# Nanobody mutations at the surface of a DUF4242 protein

A lone phenylalanine is the only aromatic residue at the site examined here, on a bacterial DUF4242 domain-containing protein. It sits in a loop, on a surface that mixes aliphatic side chains, glycines and prolines with lysines and glutamates.

Target sequence: MPKYVIEREIPGAGKLSIEELRGISQKSCSVLSEMGSQIQWIQSYVTGDKVYCVYIAPSEEMVREHAKQGGFPANRVSEVTTVIDPTTAE

Starting nanobody sequence: EVQLVESGGGVVQPGRSLRLSCAASGFTFSSYSMHWVRQAPGKGLEWIGNIFSDGDTEYNPSLKSLVTISRDDSTNTLYLQMNSLRAEDTAIYYCARSPYFVPTEDGLLGYFDSWGKGTLVTVSS

Here is the predicted structure of the unmutated complex.
């Protein structure tokens, strides 16, 4: 199943409180529940003005539909071709 | 349960200043970003700016020199100071609780959480 990295431009994302991040997370989970088990949220990295999200889904279109239903920006959606880590050097 | 009530609107002459207030209840005000948004007659929504929970602000670049957003966490109150008002500033002004708004050609993109009913500001001689 393909993996995607989604870049979301959200000015001031790094200043969001834990309460605000909880609410965003709950909204994402609610949309995923309605869309079914073929799309899975893996994790997200919140930085100063950008959030990088990692999803598993059958297509880019499904990732963008989740974003549309949740009101999330999806400025760039990239399909992951390969994952590397320190063990790749071995 | 979440309530946002705007006040301070009215008729004001061009060139004058006006301060709007937004009374918040039903949530931990100090933990949330707050926004001001306006809608002129016959127009779409225009984002004015926001204030984060830490007090930092961001403004619509076209309005930055004319407005100041502040918050008083001890009274759960959000403020909008508008200076040098013009006829084009006539609009309904709303406060909103949202983690973010991103302006697009089709309006505001965001997690639209809660909105007030708005307060009308009319700038006319």
């Amino acid at each position: 199943m393909p993996k995607y990295v989604i870049e979301r431009e959200i000015p001031g994302a790094g200043k969001l409180s834990i309460e605000e991040l909880r609410g965003i997370s709950q909204k994402s989970c609610s949309v995923l529940s309605e869309m079914g088990s073929q799309i899975q949220w893996i994790q997200s990295y919140v930085t100063g003005d950008k959030v990088y999200c990692v999803y598993i889904a059958p297509s880019e279109e499904m990732v963008r539909e989740h974003a549309k239903q949740g009101g999330f920006p999806a400025n760039r959606v990239s399909e992951v071709t390969t994952v590397i880590d320190p063990t790749t050097a071995e | 349960e979440v309530q946002l009530v705007e006040s301070g609107g009215g008729v004001v002459q061009p060139g004058r200043s006006l301060r709007l207030s937004c009374a918040a209840s039903g949530f931990t005000f100090s933990s949330y970003s707050m926004h001001w948004v306006r809608q002129a007659p016959g127009k779409g929504l225009e984002w004015i700016g926001n204030i984060f929970s830490d007090g930092d602000t961001e403004y619509n670049p076209s309005l930055k020199s004319l407005v100041t957003i502040s918050r008083d966490d001890s009274t759960n109150t959000l403020y909008l100071q508008m200076n040098s008002l013009r006829a084009e500033d006539t609009a309904i002004y709303y406060c909103a609780r949202s983690p973010y708004f991103v302006p697009t050609e089709d309006g505001l993109l965001g997690y639209f959480d809660s909105w007030g009913k708005g307060t009308l500001v009319t700038v006319s001689s």

All structures and binding effects described here are computed, not measured. Residues are numbered sequentially along each chain rather than by an antibody scheme.

## CDR3 and the nonpolar patch

P99E/Y100F alters the binder's CDR3, where Pro99 rests against target Ile24, and Tyr100 contacts target Ile10, Ile24 and Pro73 while hydrogen bonding to the Gly71 backbone. With this pair, predicted binding suffers, and the starting design remains the running best. Glu99 lies against target Glu20 and Ile24, while Phe100 meets Ile10, Ile24, Gly71 and Phe72 without the hydrogen bond. Repulsion between the glutamates may contribute, although the two mutations are not separated.

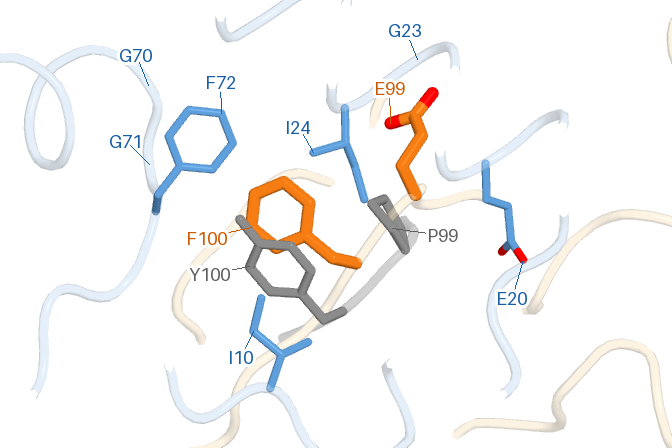
P99E/Y100F is shown with old side chains in gray, new ones in orange and target residues, including Ile10, Glu20, Ile24 and Phe72, in blue. These views use one predicted model apiece and draw its polar contacts as dashes; the description keeps to bonds found in a majority of the models.

Y100F/V102I pairs the same loss of a hydroxyl with a mutation at binder Val102, which only grazes target Glu9, Pro11 and Pro73. For this variant, we'd expect binding to be stronger than the running best's, and both mutations carry forward. Phe100 contacts target Ile10, Phe72 and Pro73, and Ile102 reaches Ile10 and Pro73. Together they probably cover this nonpolar patch more closely.

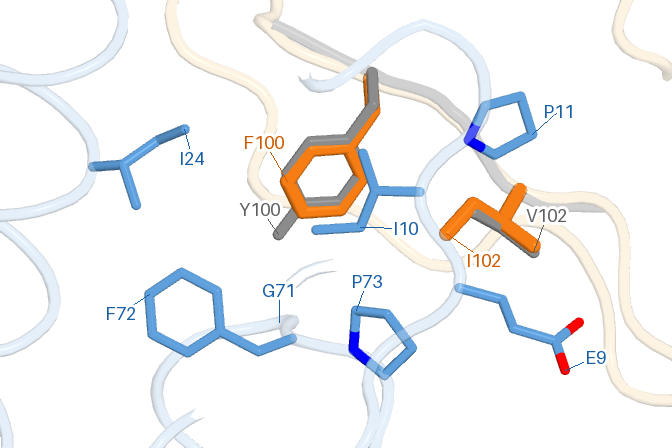
Y100F/V102I is shown with target Ile10, Phe72, Pro73 and their neighbors.

## The CDR2 edge

E58Q neutralizes binder Glu58, which touches target Pro11 and lies near target Asp49. The variant's modelled affinity appears higher than that of the running best, so the mutation is kept. Gln58 retains the Pro11 contact, suggesting that the gain comes from relieving charge repulsion while preserving side-chain shape.

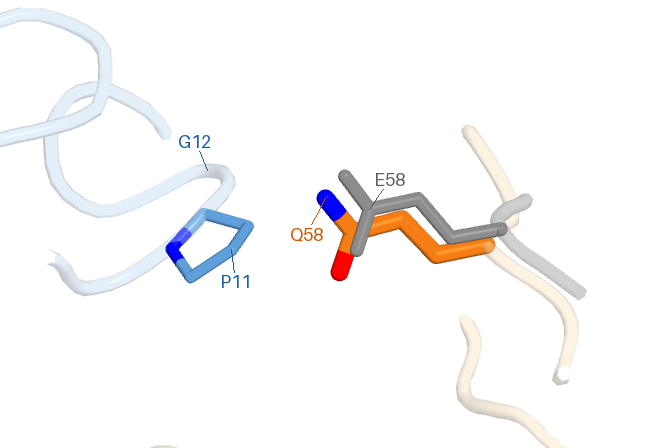
E58Q is shown beside target Pro11 and Gly12.

## Contacts around target Gly71 and Lys15

G110Y adds a large ring at CDR3 Gly110, which only brushes target Gly71. Computed binding suffers, and glycine stays. Tyr110 makes the same marginal contact, so the contacts do not explain the loss. The loop may need glycine's small size or backbone freedom.

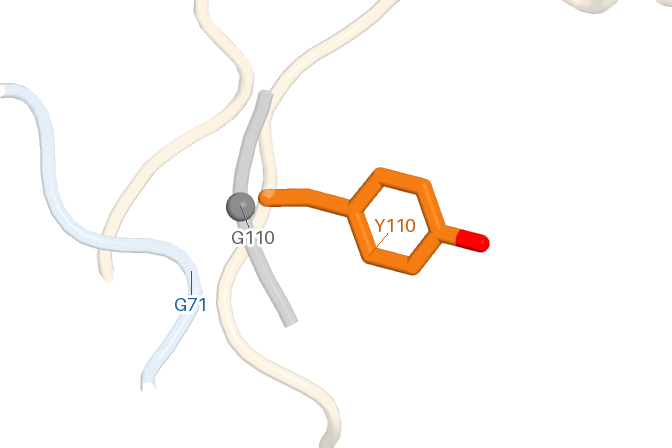
G110Y is shown next to target Gly71.

D56F/L109N replaces CDR2 Asp56, which forms a salt bridge with target Lys15, and CDR3 Leu109, which covers target Gly71, Phe72 and Pro73. We'd expect weaker binding than the running best's, and neither mutation is kept. Phe56 touches Lys15 without pairing with its charge, and Asn109 has no lasting contact. Binder Ile102 also loses target Ile10, though Phe100 gains Ile24. Either the missing salt bridge or the reduced nonpolar cover could be responsible.

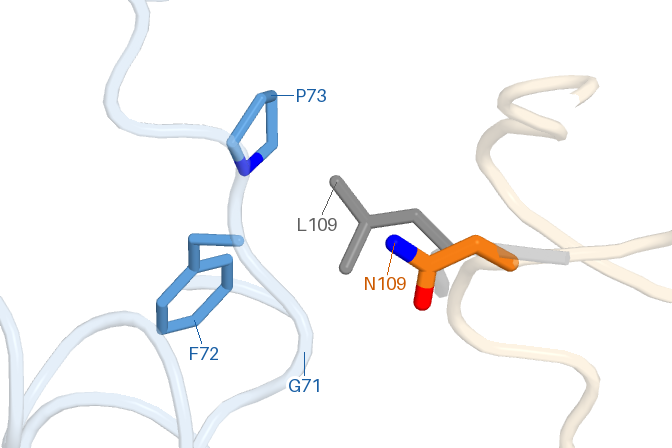
L109N is shown with target Gly71, Phe72 and Pro73.

L109Y changes only the leucine that spans target Gly71 to Pro73. Predicted affinity is lower than the running best's, so leucine remains. Tyr109 holds only Pro73, suggesting that a long, flat side chain fits this target loop less well than a branched aliphatic one.

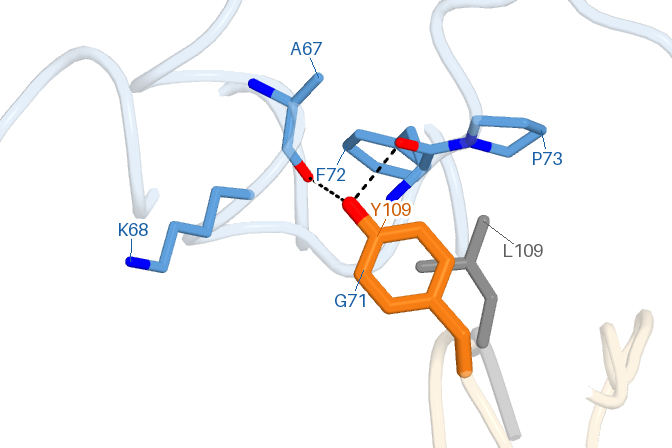
L109Y is shown with target Ala67, Lys68 and Gly71 to Pro73.

G110L/Y111A enlarges binder Gly110, at the fringe of target Gly71, and truncates Tyr111, which leans on target Lys27. Modelled binding suffers, and the pair is dropped. Leu110 finds no stable partner, and Ala111 only skims Gly71. Binder Ile102 and Leu109 lose target Ile10 and Pro73 respectively, while Phe100 gains Ile24. Removing the ring, replacing the glycine or both may shift how CDR3 sits.

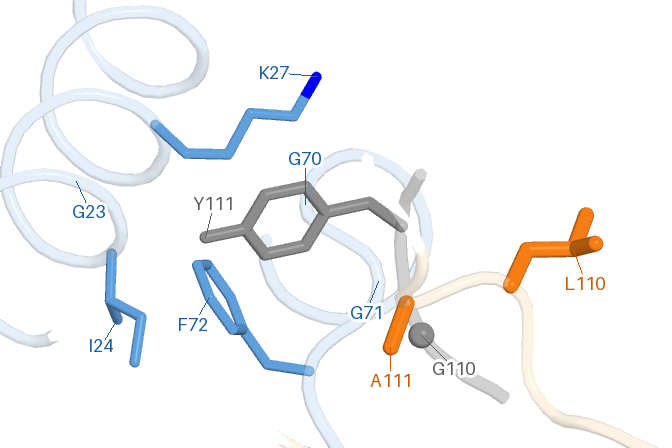
G110L/Y111A is shown with target residues including Ile24, Lys27 and Gly71.

## The target helix and its flanking loops

P99L replaces binder Pro99, which in the running best nestles against target Leu16 and Ile24. For this variant, binding is expected to be weaker, and proline is retained. Leu99 keeps Ile24 but loses Leu16. Nonpolar character alone seems insufficient here, perhaps because proline's compact ring also shapes the start of CDR3.

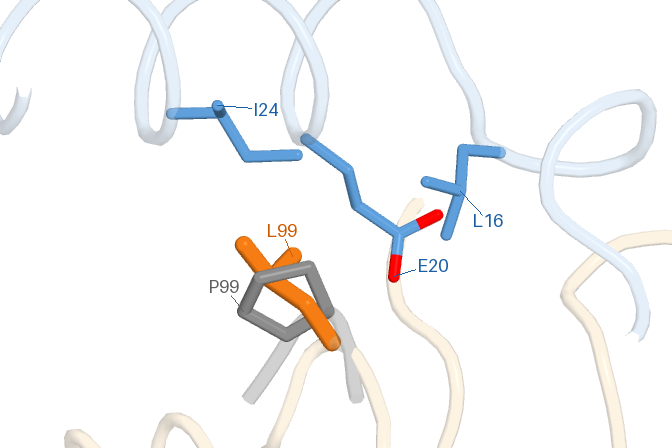
P99L is shown with target Leu16, Glu20 and Ile24.

S31D/Q58Y changes CDR1 Ser31, which touches target Glu19 and hydrogen bonds through its backbone to Ser17, along with Gln58, the binder's contact to Pro11. Computed affinity seems about the same as that of the running best, which stays in place. Asp31 preserves the serine's contacts, as is reasonable for a bond made by the backbone. Tyr58 reaches target Gly12 as well as Pro11, and binder Phe52 gains Leu16, with no evident net benefit.

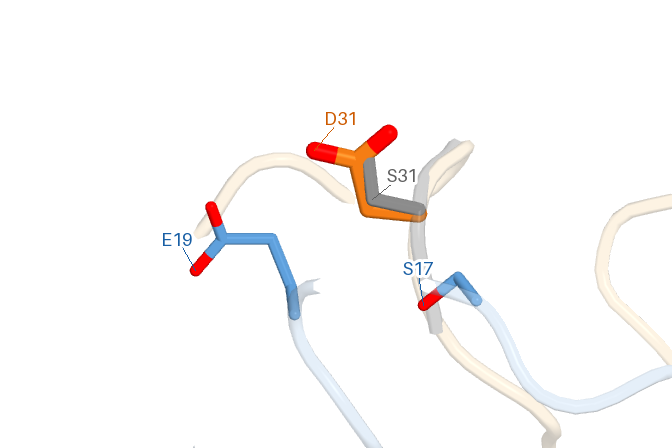
S31D is shown beside target Ser17 and Glu19.

L109P puts proline in place of the binder leucine lying across target Gly71, Phe72 and Pro73. Predicted binding suffers, and the mutation is discarded. Pro109 makes no persistent contact, and binder Ile102 loses target Ile10. As with asparagine and tyrosine, the likely cost is poorer coverage of the target loop, here possibly with added backbone strain.

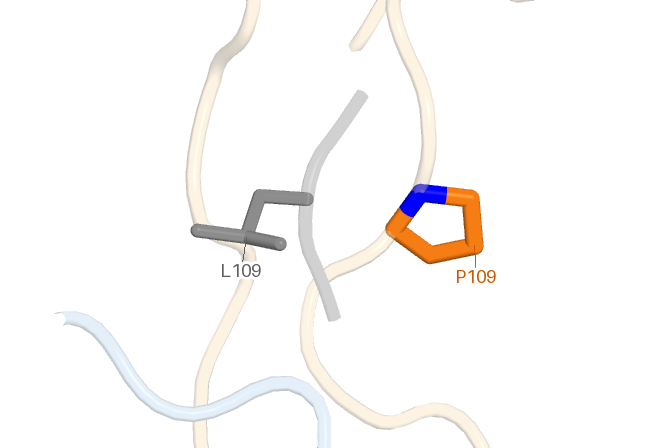
L109P is shown with the old binder laid onto the new pose and no target residue near enough to draw.

D54N/Y111F neutralizes CDR2 Asp54, another salt-bridge partner of target Lys15, and removes the hydroxyl from binder Tyr111 beside target Lys27. We'd expect stronger binding than the running best's, and both mutations carry forward. Asn54 has only a faint contact with Lys15, but Phe111 engages target Ile24 and Phe72 as well as Lys27, and binder Phe52 gains Leu16. Broader nonpolar packing plausibly outweighs the lost salt bridge, although neither mutation is tested alone.

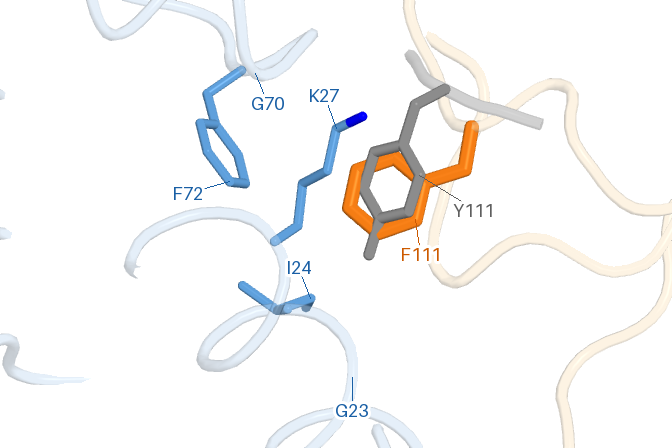
Y111F is shown with target residues including Ile24, Lys27 and Phe72.

## Other positions along CDR3

F101M/D106E changes binder Phe101 and Asp106, neither of which is in sustained contact with the target. Modelled affinity appears about equal to that of the running best, which is unchanged. Met101 and Glu106 likewise stay off the target, which probably explains why these fairly conservative exchanges are tolerated.

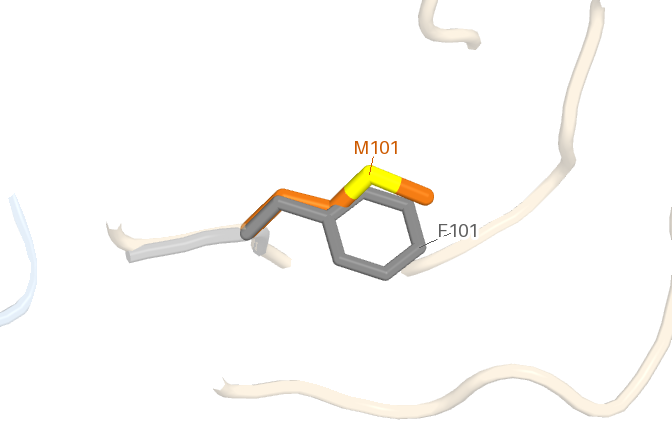
F101M is shown with no target residue close enough to include.

## Around the target segment from Glu9 to Ile24

F52W/I102V enlarges CDR2 Phe52, which contacts target Gly12, Lys15 and Leu16, and shortens binder Ile102, which contacts Ile10 and Pro73. Computed binding suffers, and neither mutation is kept. Trp52 gains Pro11 and a hydrogen bond to the Gly12 backbone but leaves Leu16, while Val102 makes only glancing contacts. Binder Gln58 and Pro99 lose target Pro11 and Leu16 respectively, and binder Gly110 gains a backbone hydrogen bond with Gly71. The new bonds apparently do not repay the lost packing.

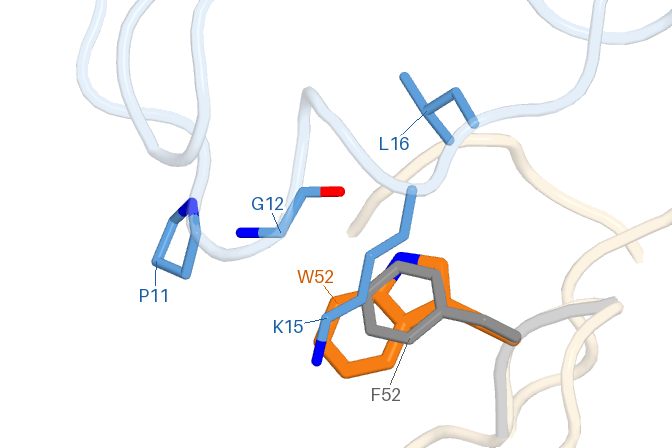
F52W is shown with target Pro11, Gly12, Lys15 and Leu16.

S33R/Q58Y replaces CDR1 Ser33, which hydrogen bonds to target Glu20 through both backbone and side chain, and binder Gln58 beside target Pro11. Binding is expected to be far weaker than the running best's, and the pair is rejected. Arg33 forms a salt bridge with Glu20, touches Leu16 and bonds to the Pro11 and Gly12 backbones, while Tyr58 merely grazes Lys15. Binder Gly110 again bonds to Gly71, but Phe52 and Pro99 lose Leu16, and Asp56 loses its packing against Lys15. Because Q58Y is tolerated alongside S31D, crowding by arginine is the likelier cause.

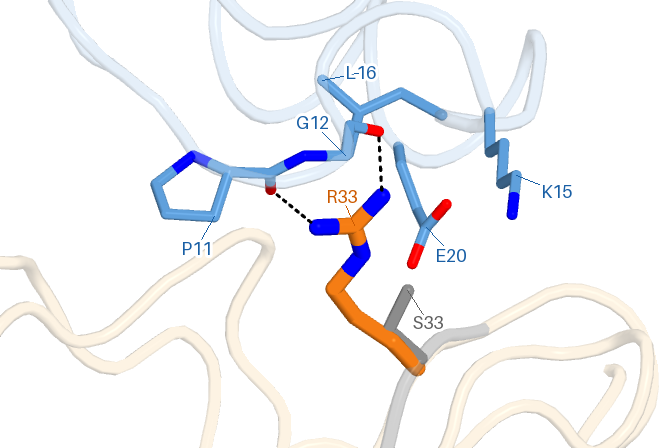
S33R is shown with target Pro11, Gly12, Lys15, Leu16 and Glu20.

S53D/I102R introduces charges at CDR2 Ser53, which lightly touches target Lys15 and Ser17, and at binder Ile102, seated on target Ile10 and Pro73. Predicted affinity is far lower than that of the running best, which stands. Asp53 remains peripheral, while Arg102 keeps Pro73 and bonds to the Glu9 backbone but gives up Ile10. Binder Phe52 and Pro99 again lose target Leu16. Placing a charge on a nonpolar patch may be costly, though Asp53 could also contribute.

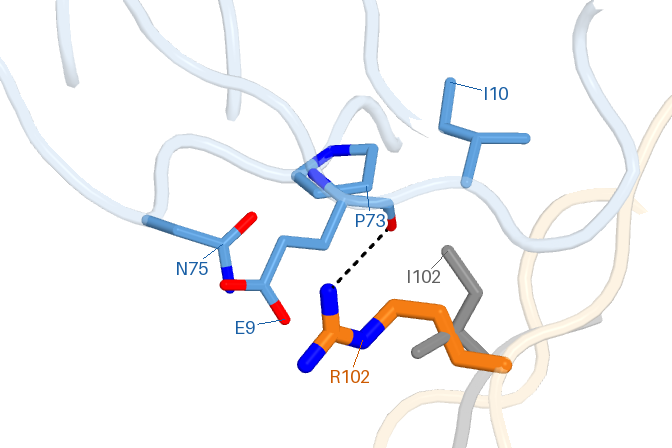
I102R is shown with target Glu9, Ile10, Pro73 and Asn75.

Q58H exchanges the binder glutamine against target Pro11 for histidine. Modelled binding suffers, so glutamine stays. His58 still touches Pro11, and the contacts offer no explanation for the difference.

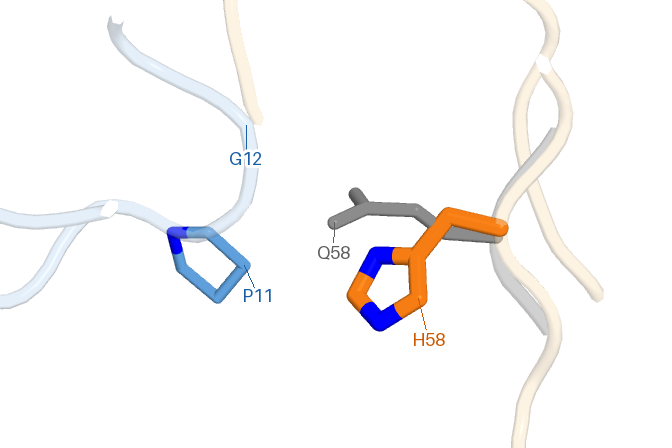
Q58H is shown beside target Pro11 and Gly12.

Y32F/S53K alters CDR1 Tyr32, which lies along target Glu19 and Glu20, and binder Ser53, at the margin of Lys15 and Ser17. We'd expect weaker binding than the running best's, and neither mutation is adopted. Phe32 keeps the tyrosine's partners, and Lys53 settles against Ser17. Binder Phe100 gains target Ile24, and Gly110 gains a backbone bond with Gly71. These contacts do not account for the decline, though a lysine near target Lys15 might be repelled.

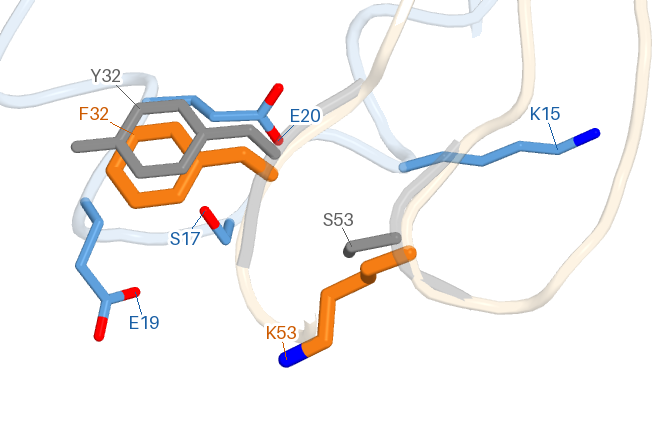
Y32F/S53K is shown with target Lys15, Ser17, Glu19 and Glu20.

P99M/I102Y enlarges binder Pro99, against target Leu16 and Ile24, and binder Ile102, against Ile10 and Pro73. Computed affinity appears far lower than the running best's, and the pair is dropped. Met99 contacts target Glu20, Gly23 and Ile24 but not Leu16, and Tyr102 retains only Pro73. Binder Phe52 loses Leu16 and Phe111 loses Ile24, which Phe100 now touches. The combined bulk probably disrupts a closely fitted nonpolar cluster.

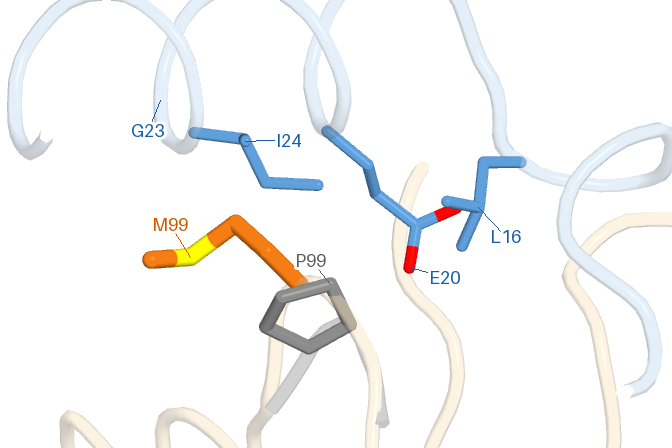
P99M is shown with target Leu16, Glu20, Gly23 and Ile24.

## The whole interface

The best design overall carries D54N/E58Q/Y100F/V102I/Y111F. It is predicted to bind far better than the starting nanobody, and its interface is modelled with confidence.

Final nanobody sequence: EVQLVESGGGVVQPGRSLRLSCAASGFTFSSYSMHWVRQAPGKGLEWIGNIFSNGDTQYNPSLKSLVTISRDDSTNTLYLQMNSLRAEDTAIYYCARSPFFIPTEDGLLGFFDSWGKGTLVTVSS

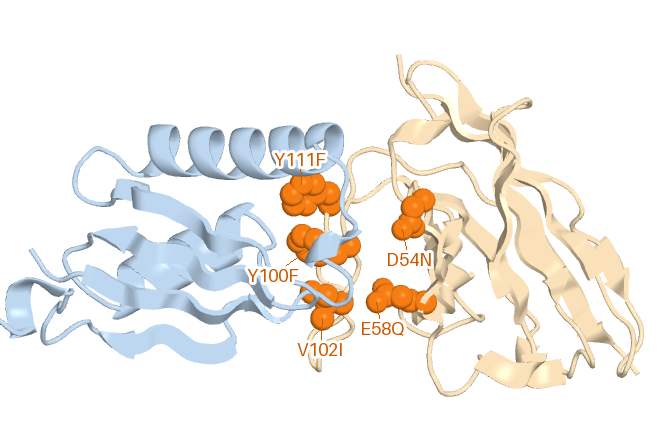
The final complex is shown with the target in pale blue, the binder in pale orange and side chains that differ from the start as orange spheres.

The predictions favor a CDR3 with closely fitted nonpolar side chains. Binder Pro99 sits on target Leu16 and Ile24, Phe100 and Ile102 on Ile10 and Pro73, Leu109 across Gly71 to Pro73, and Phe111 on Ile24, Lys27 and Phe72. Single mutations support keeping Pro99, Leu109 and the adjoining Gly110, whereas the evidence for Phe100, Ile102 and Phe111 comes from paired changes.

Around this core, the favored binder keeps Ser31, Tyr32 and a small Ser33 against target Ser17, Glu19 and Glu20. Its Phe52 covers target Gly12, Lys15 and Leu16, its Asp56 pairs with Lys15, and a neutral Gln58 replaces the acid near target Asp49. The predictions generally disfavor like charges facing each other, extra bulk or charge at binder positions 33, 99 and 102, and new hydrogen bonds gained at the expense of packing against target Ile10 and Leu16.